Biochemist: The target is a nuclear transport factor 2 family protein from Rhodobacterales: MTHPLPAPIAGYIEEDNAGGDTARWFAEDAEVRDEGSTHEGREAIATWKRAAHAAYDYRSAVTGVEPGAAEGQLIVTCHVTGSFPGGEVMLRYRFTLDDGLIARLEIAP

The starting design is a 66-residue minibinder: SSSEEREELARILKRIYARLTRLSMKLARRRAASGGDDDDEGRVIDDLIERLVEIRRAIEELIDSL

Structure prediction before any mutation:
């Protein structure tokens, strides 16, 4: 691990790769935007992740980290590989941190 | 020149490929949530995923030909 990621982001990626519940890394009223859908709150976020883990195996490897446009924002680039159709994709994860937790996550290619 | 045109086309094709991969991932999650093979939505989703696999393969061949 050579990328200095804030603890909630590193914890999210590690737990997601382990197939576990990632919700604790998010603020209680956090928001995830992915594939045109919005998931609000820890319960919806946990449901979103359970659906992904139920559908395919995958692993995200961080390939880049850069500051985002807003304060408290980081853009993390991941190479995602797995059993989904196509087997790999490069994704950009735009994290907004607040008070040591993830307040917002936007995922796009 | 033709090198610049090939690089631009490759970027476009790779972007399309990535978006099709994300659509396939979304369909796979929806399929898993439906719970079985015995309804019409499941069959439509399976057909769509198969077609997307074919399209992505064709795009790979085009990229390789550049």
């Amino acid at each position: 691990m050579t990328h200095p990621l804030p603890a909630p982001i590193a914890g999210y990626i590690e737990e997601d790769n382990a197939g576990g519940d990632t919700a604790r890394w998010f603020a209680e009223d956090a928001e995830v935007r992915d594939e045109g859908s919005t998931h609000e709150g820890r319960e919806a976020i946990a449901t979103w992740k359970r659906a992904a883990h139920a559908a395919y195996d995958y692993r995200s490897a961080v390939t880049g980290v850069e500051p985002g446009a807003a304060e408290g924002q980081l853009i993390v680039t991941c190479h995602v590989t797995g059993s989904f159709p196509g087997g790999e994709v490069m994704l950009r994860y735009r994290f907004t941190l607040d008070d040591g937790l993830i307040a917002r996550l936007e995922i796009a290619p | 020149s033709s090198s610049e045109e090939r690089e631009e086309l490759a970027r476009i094709l790779k972007r399309i490929y990535a978006r099709l991969t994300r659509l396939s991932m979304k369909l796979a999650r929806r399929r898993a949530a439906s719970g079985g093979d015995d309804d019409d939505e499941g069959r439509v989703i399976d057909d769509l995923i198969e077609r997307l696999v074919e399209i992505r393969r064709a795009i790979e061949e085009l990229i390789d030909s550049l």

How does it sit?

Structural biologist: All the structures and binding outcomes here are computed predictions, and none has been measured. The binder's first helix supplies most of the interface. Its Arg22 forms salt bridges with target Asp34 and Glu35, and its Lys26 and Arg29 also engage Glu35. Binder Thr21 and Met25 rest against target Phe84, while binder Met25, Ala28 and Arg29 meet target Tyr56. From the second helix, Ile49 and Arg56 reach target Pro85.

Biochemist: What does the swap R19I do?

Structural biologist: Predicted binding is weaker. Binder Arg19 only grazes target Pro109, yet with isoleucine the binder cannot be placed reliably. So faint a contact doesn't explain the loss.

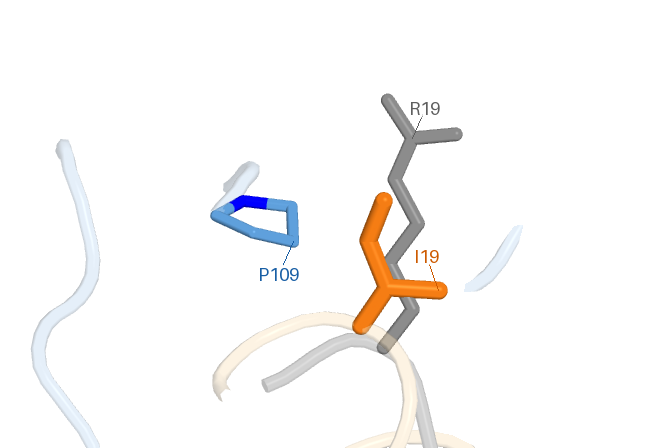
R19I near target Pro109, with the old side chain gray, the new one orange and target residues blue. In every panel, a dashed line is a polar contact in that particular model; some don't hold up in repeat predictions, and the text doesn't count them.

Biochemist: What about R22E+I49P?

Structural biologist: It is predicted to be very damaging, and no dependable pose emerges. Glutamate would put a negative charge where binder Arg22 pairs with target Asp34 and Glu35. Proline could distort the second helix where Ile49 touches target Pro85. Either swap could be responsible.

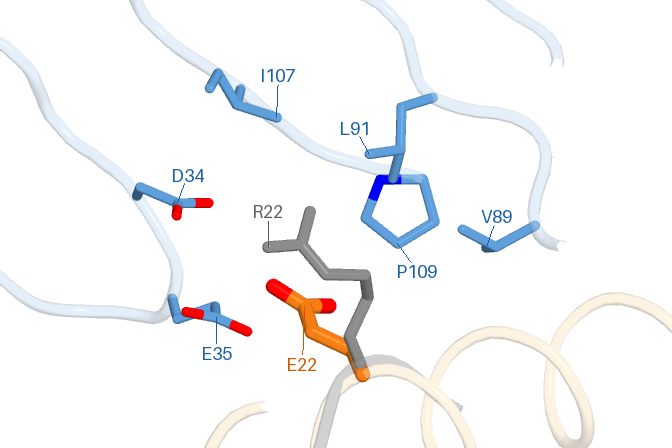
R22E laid onto the earlier pose, near target Asp34, Glu35 and Leu91.

Biochemist: And R56V?

Structural biologist: Predicted affinity is far lower. Binder Arg56 lies against target Pro85 and hydrogen-bonds to its backbone, whereas the valine variant has no clear docking position. The cause might be the lost contact or valine's poor fit to a helix, and this round cannot separate them.

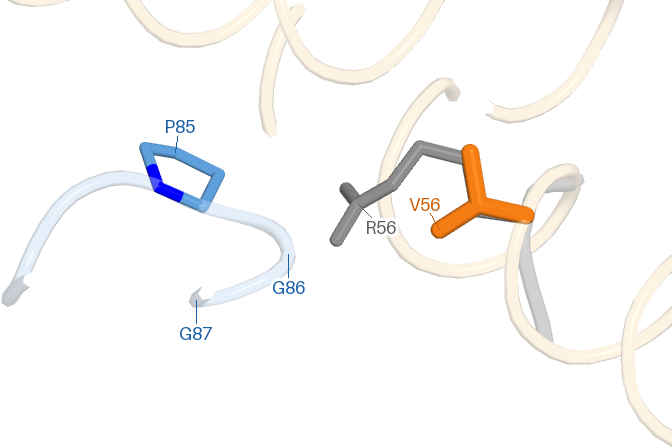
R56V laid onto the earlier pose, beside target Pro85, Gly86 and Gly87.

Biochemist: How does A28S fare?

Structural biologist: It is predicted to be advantageous, making this the best design so far. Binder Ser28 leans on target Tyr56 just as alanine does. The side chain stays small and gains a hydroxyl, but no new hydrogen bond appears to account for the improvement.

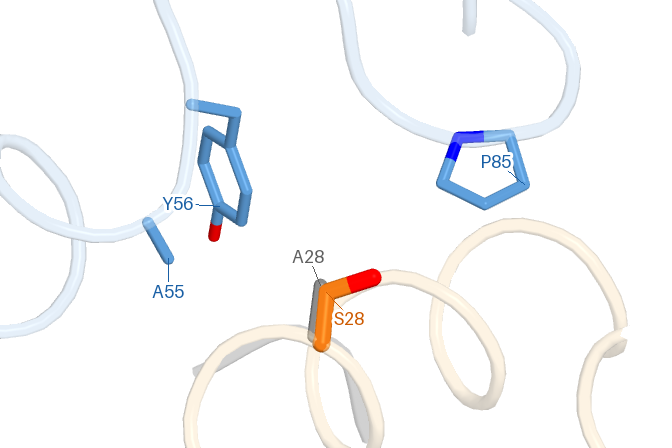
A28S with target Ala55, Tyr56 and Pro85.

Biochemist: With Ser28 in the binder, what comes of R22F+K26M?

Structural biologist: Predicted binding is much weaker. Binder Phe22 reaches target Ile107 and Ala108 but gives up the salt bridges to Asp34 and Glu35. Binder Met26 still touches target Glu35, without lysine's hydrogen bond to its backbone. Binder Arg29 gains a salt bridge to target Asp34 and leaves Ala55. Removing two positive charges beside an acidic patch may be costly, though neither swap is isolated.

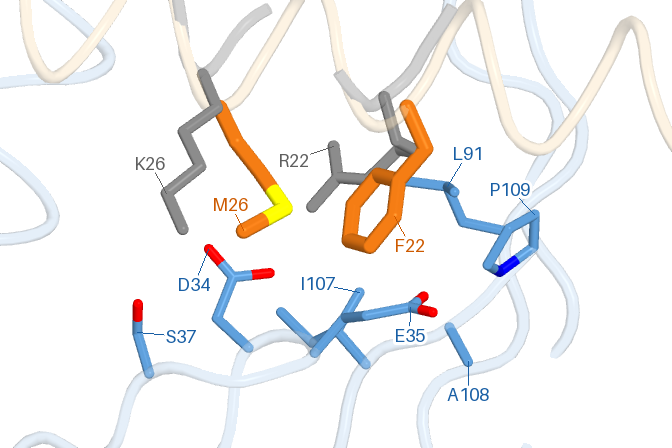
R22F+K26M near target Asp34, Glu35, Ile107 and Ala108.

Biochemist: What happens with A18L+R19M+R29K?

Structural biologist: The combination is predicted to be strongly deleterious, and the binder shifts. Its Leu18 adds contact with target Val89 and Leu91, while its Met19 has no lasting partner. Binder Lys29 pairs with target Asp57 instead of Glu35 and hydrogen-bonds to the backbone of His53, Ala54 and Tyr56. Meanwhile, binder Arg22 leaves target Leu91, Ser24 leaves target Pro85, and Lys26 loses its backbone hydrogen bond. The new contacts apparently don't repay those losses.

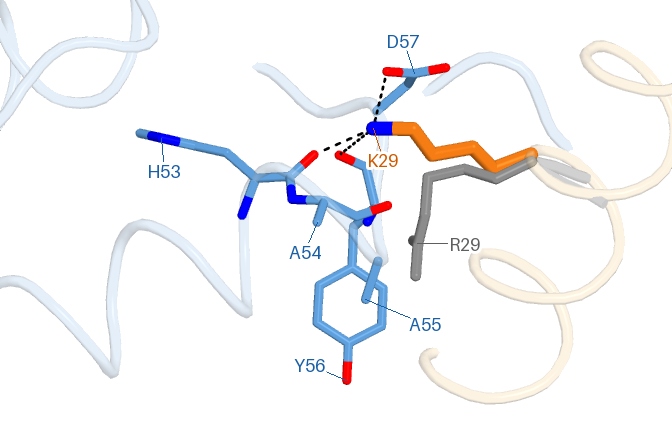
R29K near target His53, Ala54, Tyr56 and Asp57, with the old binder laid onto the new pose.

Biochemist: And A33L alone?

Structural biologist: Predicted affinity is much lower. Neither alanine nor leucine at binder position 33 keeps contact with the target, so the interface offers no explanation.

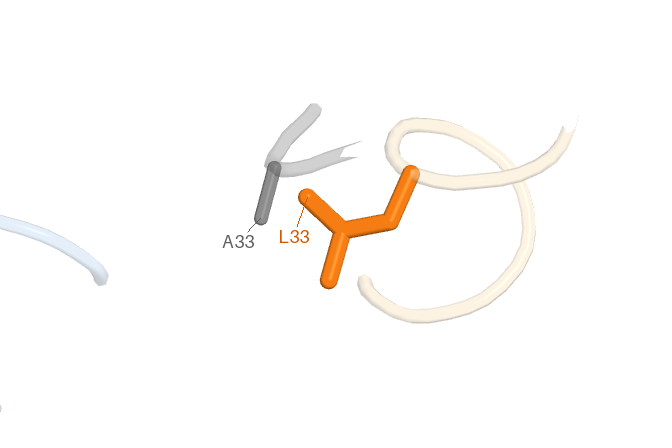
A33L, with no target residue close enough to be drawn.

Biochemist: How about A18L+R22I+I49V?

Structural biologist: This is predicted to be highly damaging, and the binder's placement becomes uncertain. Isoleucine cannot reproduce binder Arg22's salt bridges. The other swaps enlarge the side chain facing target Pro109 and shorten one facing target Pro85, so the blame could be shared.

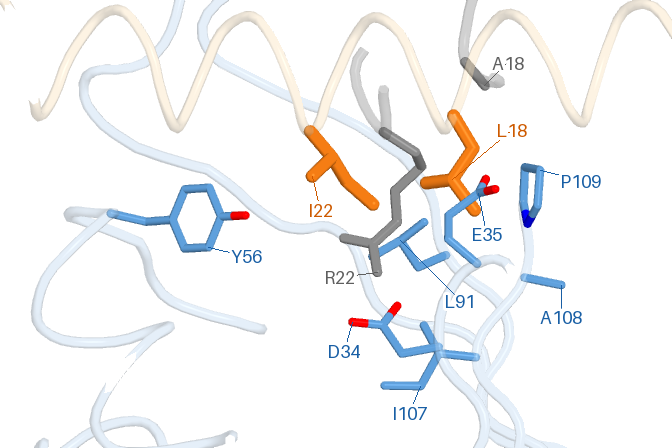
A18L+R22I near target Asp34, Glu35, Leu91 and Pro109.

Biochemist: What does R15Y+R22M give?

Structural biologist: Predicted binding is stronger, and both swaps join Ser28 in the best design so far. Binder Tyr15 settles against target Pro109, where Arg15 has no steady contact. Binder Met22 forgoes arginine's salt bridges and contact with target Val89, but keeps Glu35, Leu91 and Pro109 and adds Ile107 and Ala108.

The polar contacts rearrange too. Target Glu35 now pairs with binder Arg19 rather than Arg29, and binder Lys26 hydrogen-bonds to target Ser37. Together, the swaps seem to cover more nonpolar surface while neighbors look after the acidic patch.

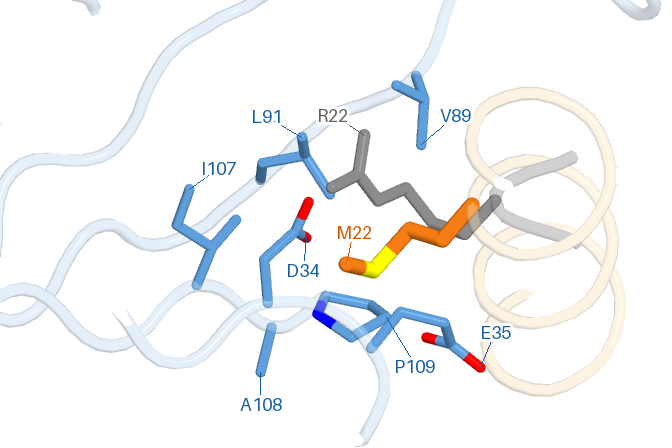
R22M among target Glu35, Leu91, Ile107, Ala108 and Pro109.

Biochemist: From there, what does M22F do?

Structural biologist: It lowers predicted affinity. Binder Phe22 still meets target Leu91, Ile107 and Pro109 but loses Glu35 and Ala108, and binder Tyr15 and Ala18 come away from target Pro109. New contacts from binder Met25 to target Val89 and binder Lys26 to the target's Asp34 backbone don't compensate. A rigid ring probably fits here less well than flexible methionine.

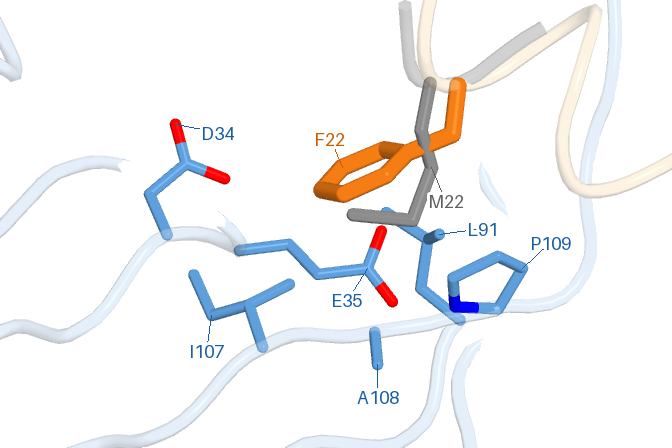
M22F beside target Leu91, Ile107, Ala108 and Pro109.

Biochemist: And K26R+R29Q+R56Q?

Structural biologist: The set is predicted to be deleterious. Binder Arg26 keeps the hydrogen bond to target Ser37 but lets go of Glu35. Binder Gln29 preserves the contacts with the target's helical alanines and Tyr56, but lacks the salt bridge that Arg29 now makes to target Asp34. Binder Gln56 leaves target Pro85. A looser hold on the acidic patch is a plausible cause.

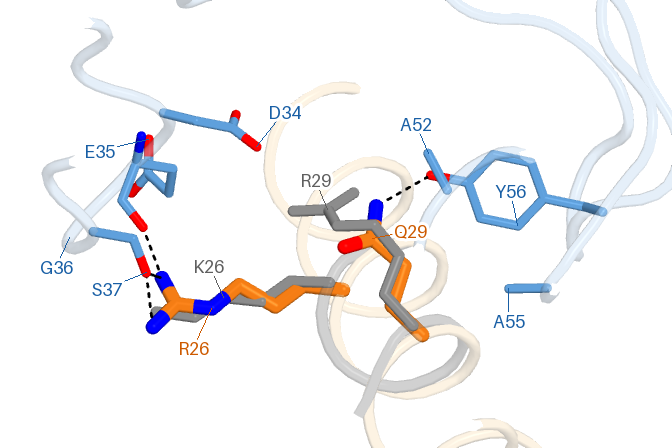
K26R+R29Q near target Asp34, Glu35, Ser37 and Tyr56.

Biochemist: What about M25L+K26Y+I49V?

Structural biologist: Predicted binding is far weaker, with no trustworthy pose to inspect. Branched leucine may fit target Tyr56 and Phe84 less well than binder Met25. Tyrosine removes a positive charge beside target Glu35, and valine offers less reach toward target Pro85. Their separate effects are unknown.

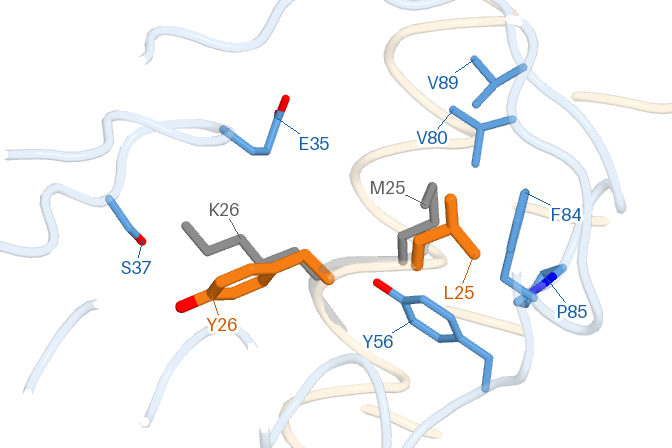
M25L+K26Y laid onto the earlier pose, near target Glu35, Ser37, Tyr56 and Phe84.

Biochemist: What does R56Q do by itself?

Structural biologist: It is predicted to be neutral, and the best design so far keeps Arg56. Glutamine gives up both the packing and the backbone hydrogen bond at target Pro85, so these appear dispensable here. That points to binder positions 26 and 29 in K26R+R29Q+R56Q. It also suggests that R56V suffers from valine itself, although that round starts from a different design.

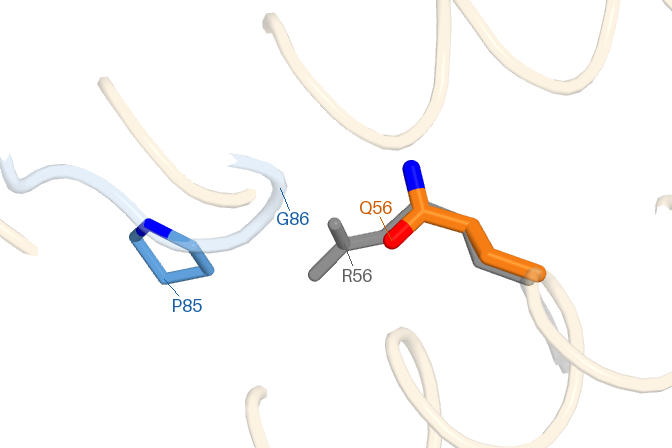
R56Q beside target Pro85 and Gly86.

Biochemist: How does R19L+M25Y+S28E turn out?

Structural biologist: It is predicted to be severely damaging, and the binder finds no convincing position. Leucine cannot keep binder Arg19's salt bridge to target Glu35. Tyrosine and glutamate both add bulk beside target Tyr56 and might crowd it, but no single swap can be blamed.

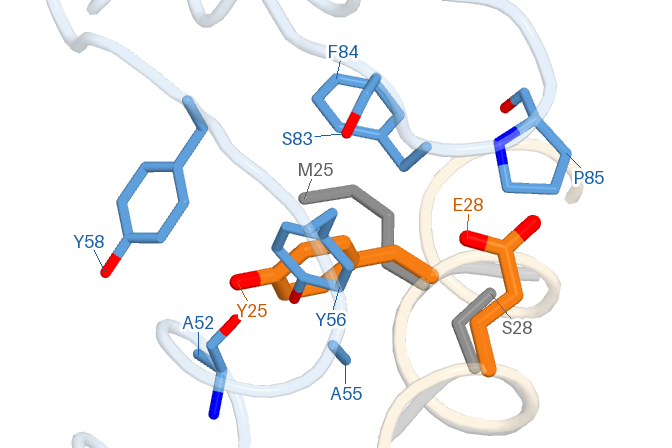
M25Y+S28E laid onto the earlier pose, near target Tyr56, Phe84 and Pro85.

Biochemist: And Y15K+M22K?

Structural biologist: Predicted affinity is lower. Binder Lys22 restores salt bridges to target Asp34 and Glu35 but loses Ile107 and Ala108, and binder Lys15 doesn't hold target Pro109. Binder Arg19's salt bridge and Lys26's hydrogen bond to target Ser37 also disappear. This roughly reverses R15Y+R22M, supporting the value of that nonpolar pair.

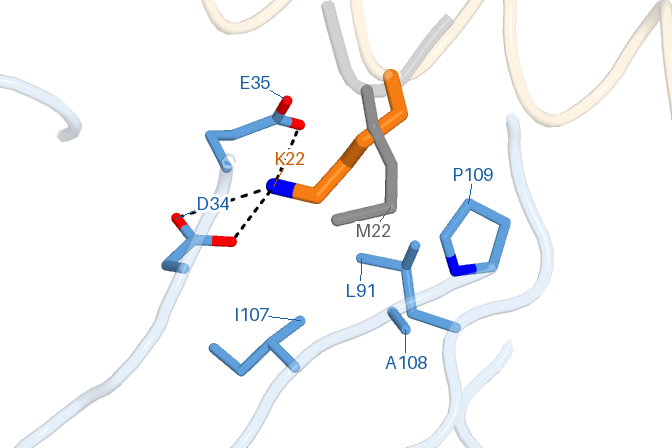
M22K near target Asp34, Glu35, Ile107 and Ala108.

Biochemist: What follows from L23E+K26R+R56A?

Structural biologist: Predicted binding is weaker. Binder Leu23 just brushes target Glu35, while Glu23 makes no stable contact and may be repelled. Binder Arg26 retains only a faint touch on target Ser37. Binder Ala56 leaves target Pro85, which binder Val53 now meets, and binder Glu60 comes near the like-charged target Glu88. Poorer charge matching and lost hydrogen bonds could both contribute.

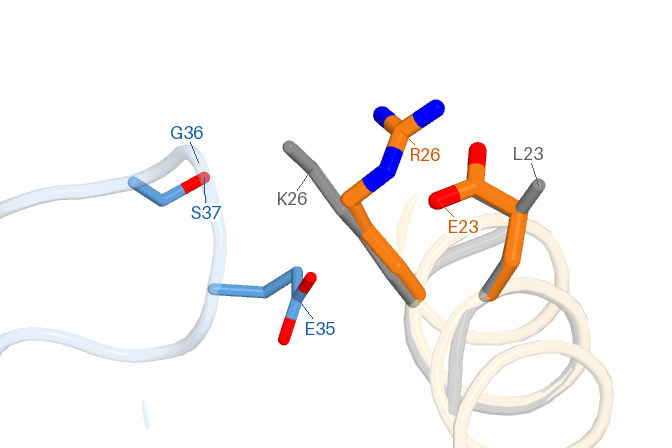
L23E+K26R near target Glu35, Gly36 and Ser37.

Biochemist: What about R19K+L23K+R56Q?

Structural biologist: It is predicted to be beneficial, and all three swaps are carried forward. Binder Lys19 preserves arginine's salt bridge to target Glu35 and its contact with Pro109. Binder Lys23 adds its own salt bridge to that glutamate, while binder Lys26 stops packing against it but keeps the backbone hydrogen bond. Binder Gln56 again leaves target Pro85. Since R56Q alone is predicted to be tolerated, the lysines probably supply the gain, perhaps through the added salt bridge.

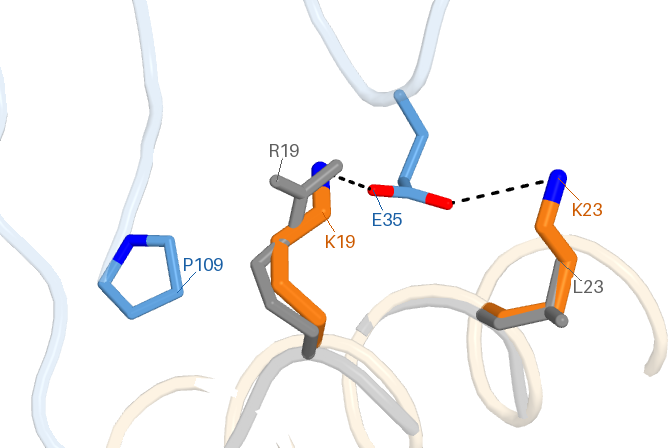
R19K+L23K with target Glu35 and Pro109.

Biochemist: Which design is best overall?

Structural biologist: The one carrying R15Y+R19K+R22M+L23K+A28S+R56Q. Its predicted binding is far stronger than the starting design's, and its interface is modelled with confidence. Its sequence is: SSSEEREELARILKYIYAKLTMKSMKLSRRRAASGGDDDDEGRVIDDLIERLVEIQRAIEELIDSL

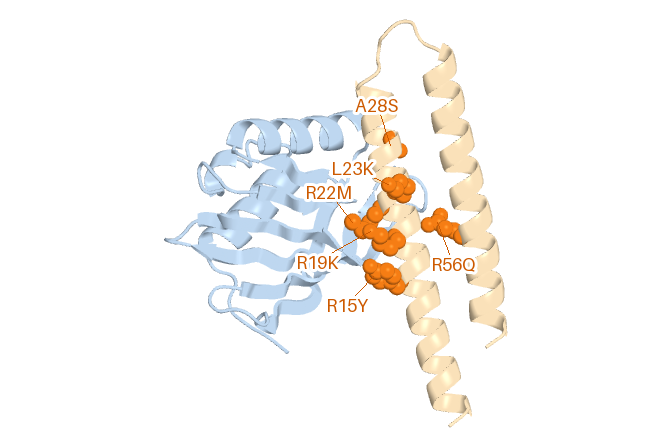
The whole final complex, with the target pale blue, the binder pale orange and side chains that differ from the start as orange spheres.

Biochemist: So what does this target want from a binder?

Structural biologist: The predictions favor a helix that combines nonpolar packing with well-placed positive charge. On the binder, Tyr15 and Ala18 cover target Pro109, and flexible Met22 extends across target Leu91, Ile107 and Ala108. Binder Lys19 and Lys23 pair with target Glu35, binder Lys26 hydrogen-bonds to that residue's backbone and to target Ser37, and binder Arg29 links target Asp34 and Tyr56.

Around target Tyr56, Phe84 and Pro85, the favored binder has a small serine at 28 and retains Met25 and Ile49, though those two are only ever changed alongside other swaps. Binder position 56 accepts glutamine without touching the target.

The single swaps argue against isoleucine at binder position 19, phenylalanine at 22, leucine at 33 and valine at 56. More tentatively, the combined swaps suggest avoiding acidic residues facing target Asp34 and Glu35, replacements for binder Lys26, extra bulk beside target Tyr56, and proline within the binder's second helix.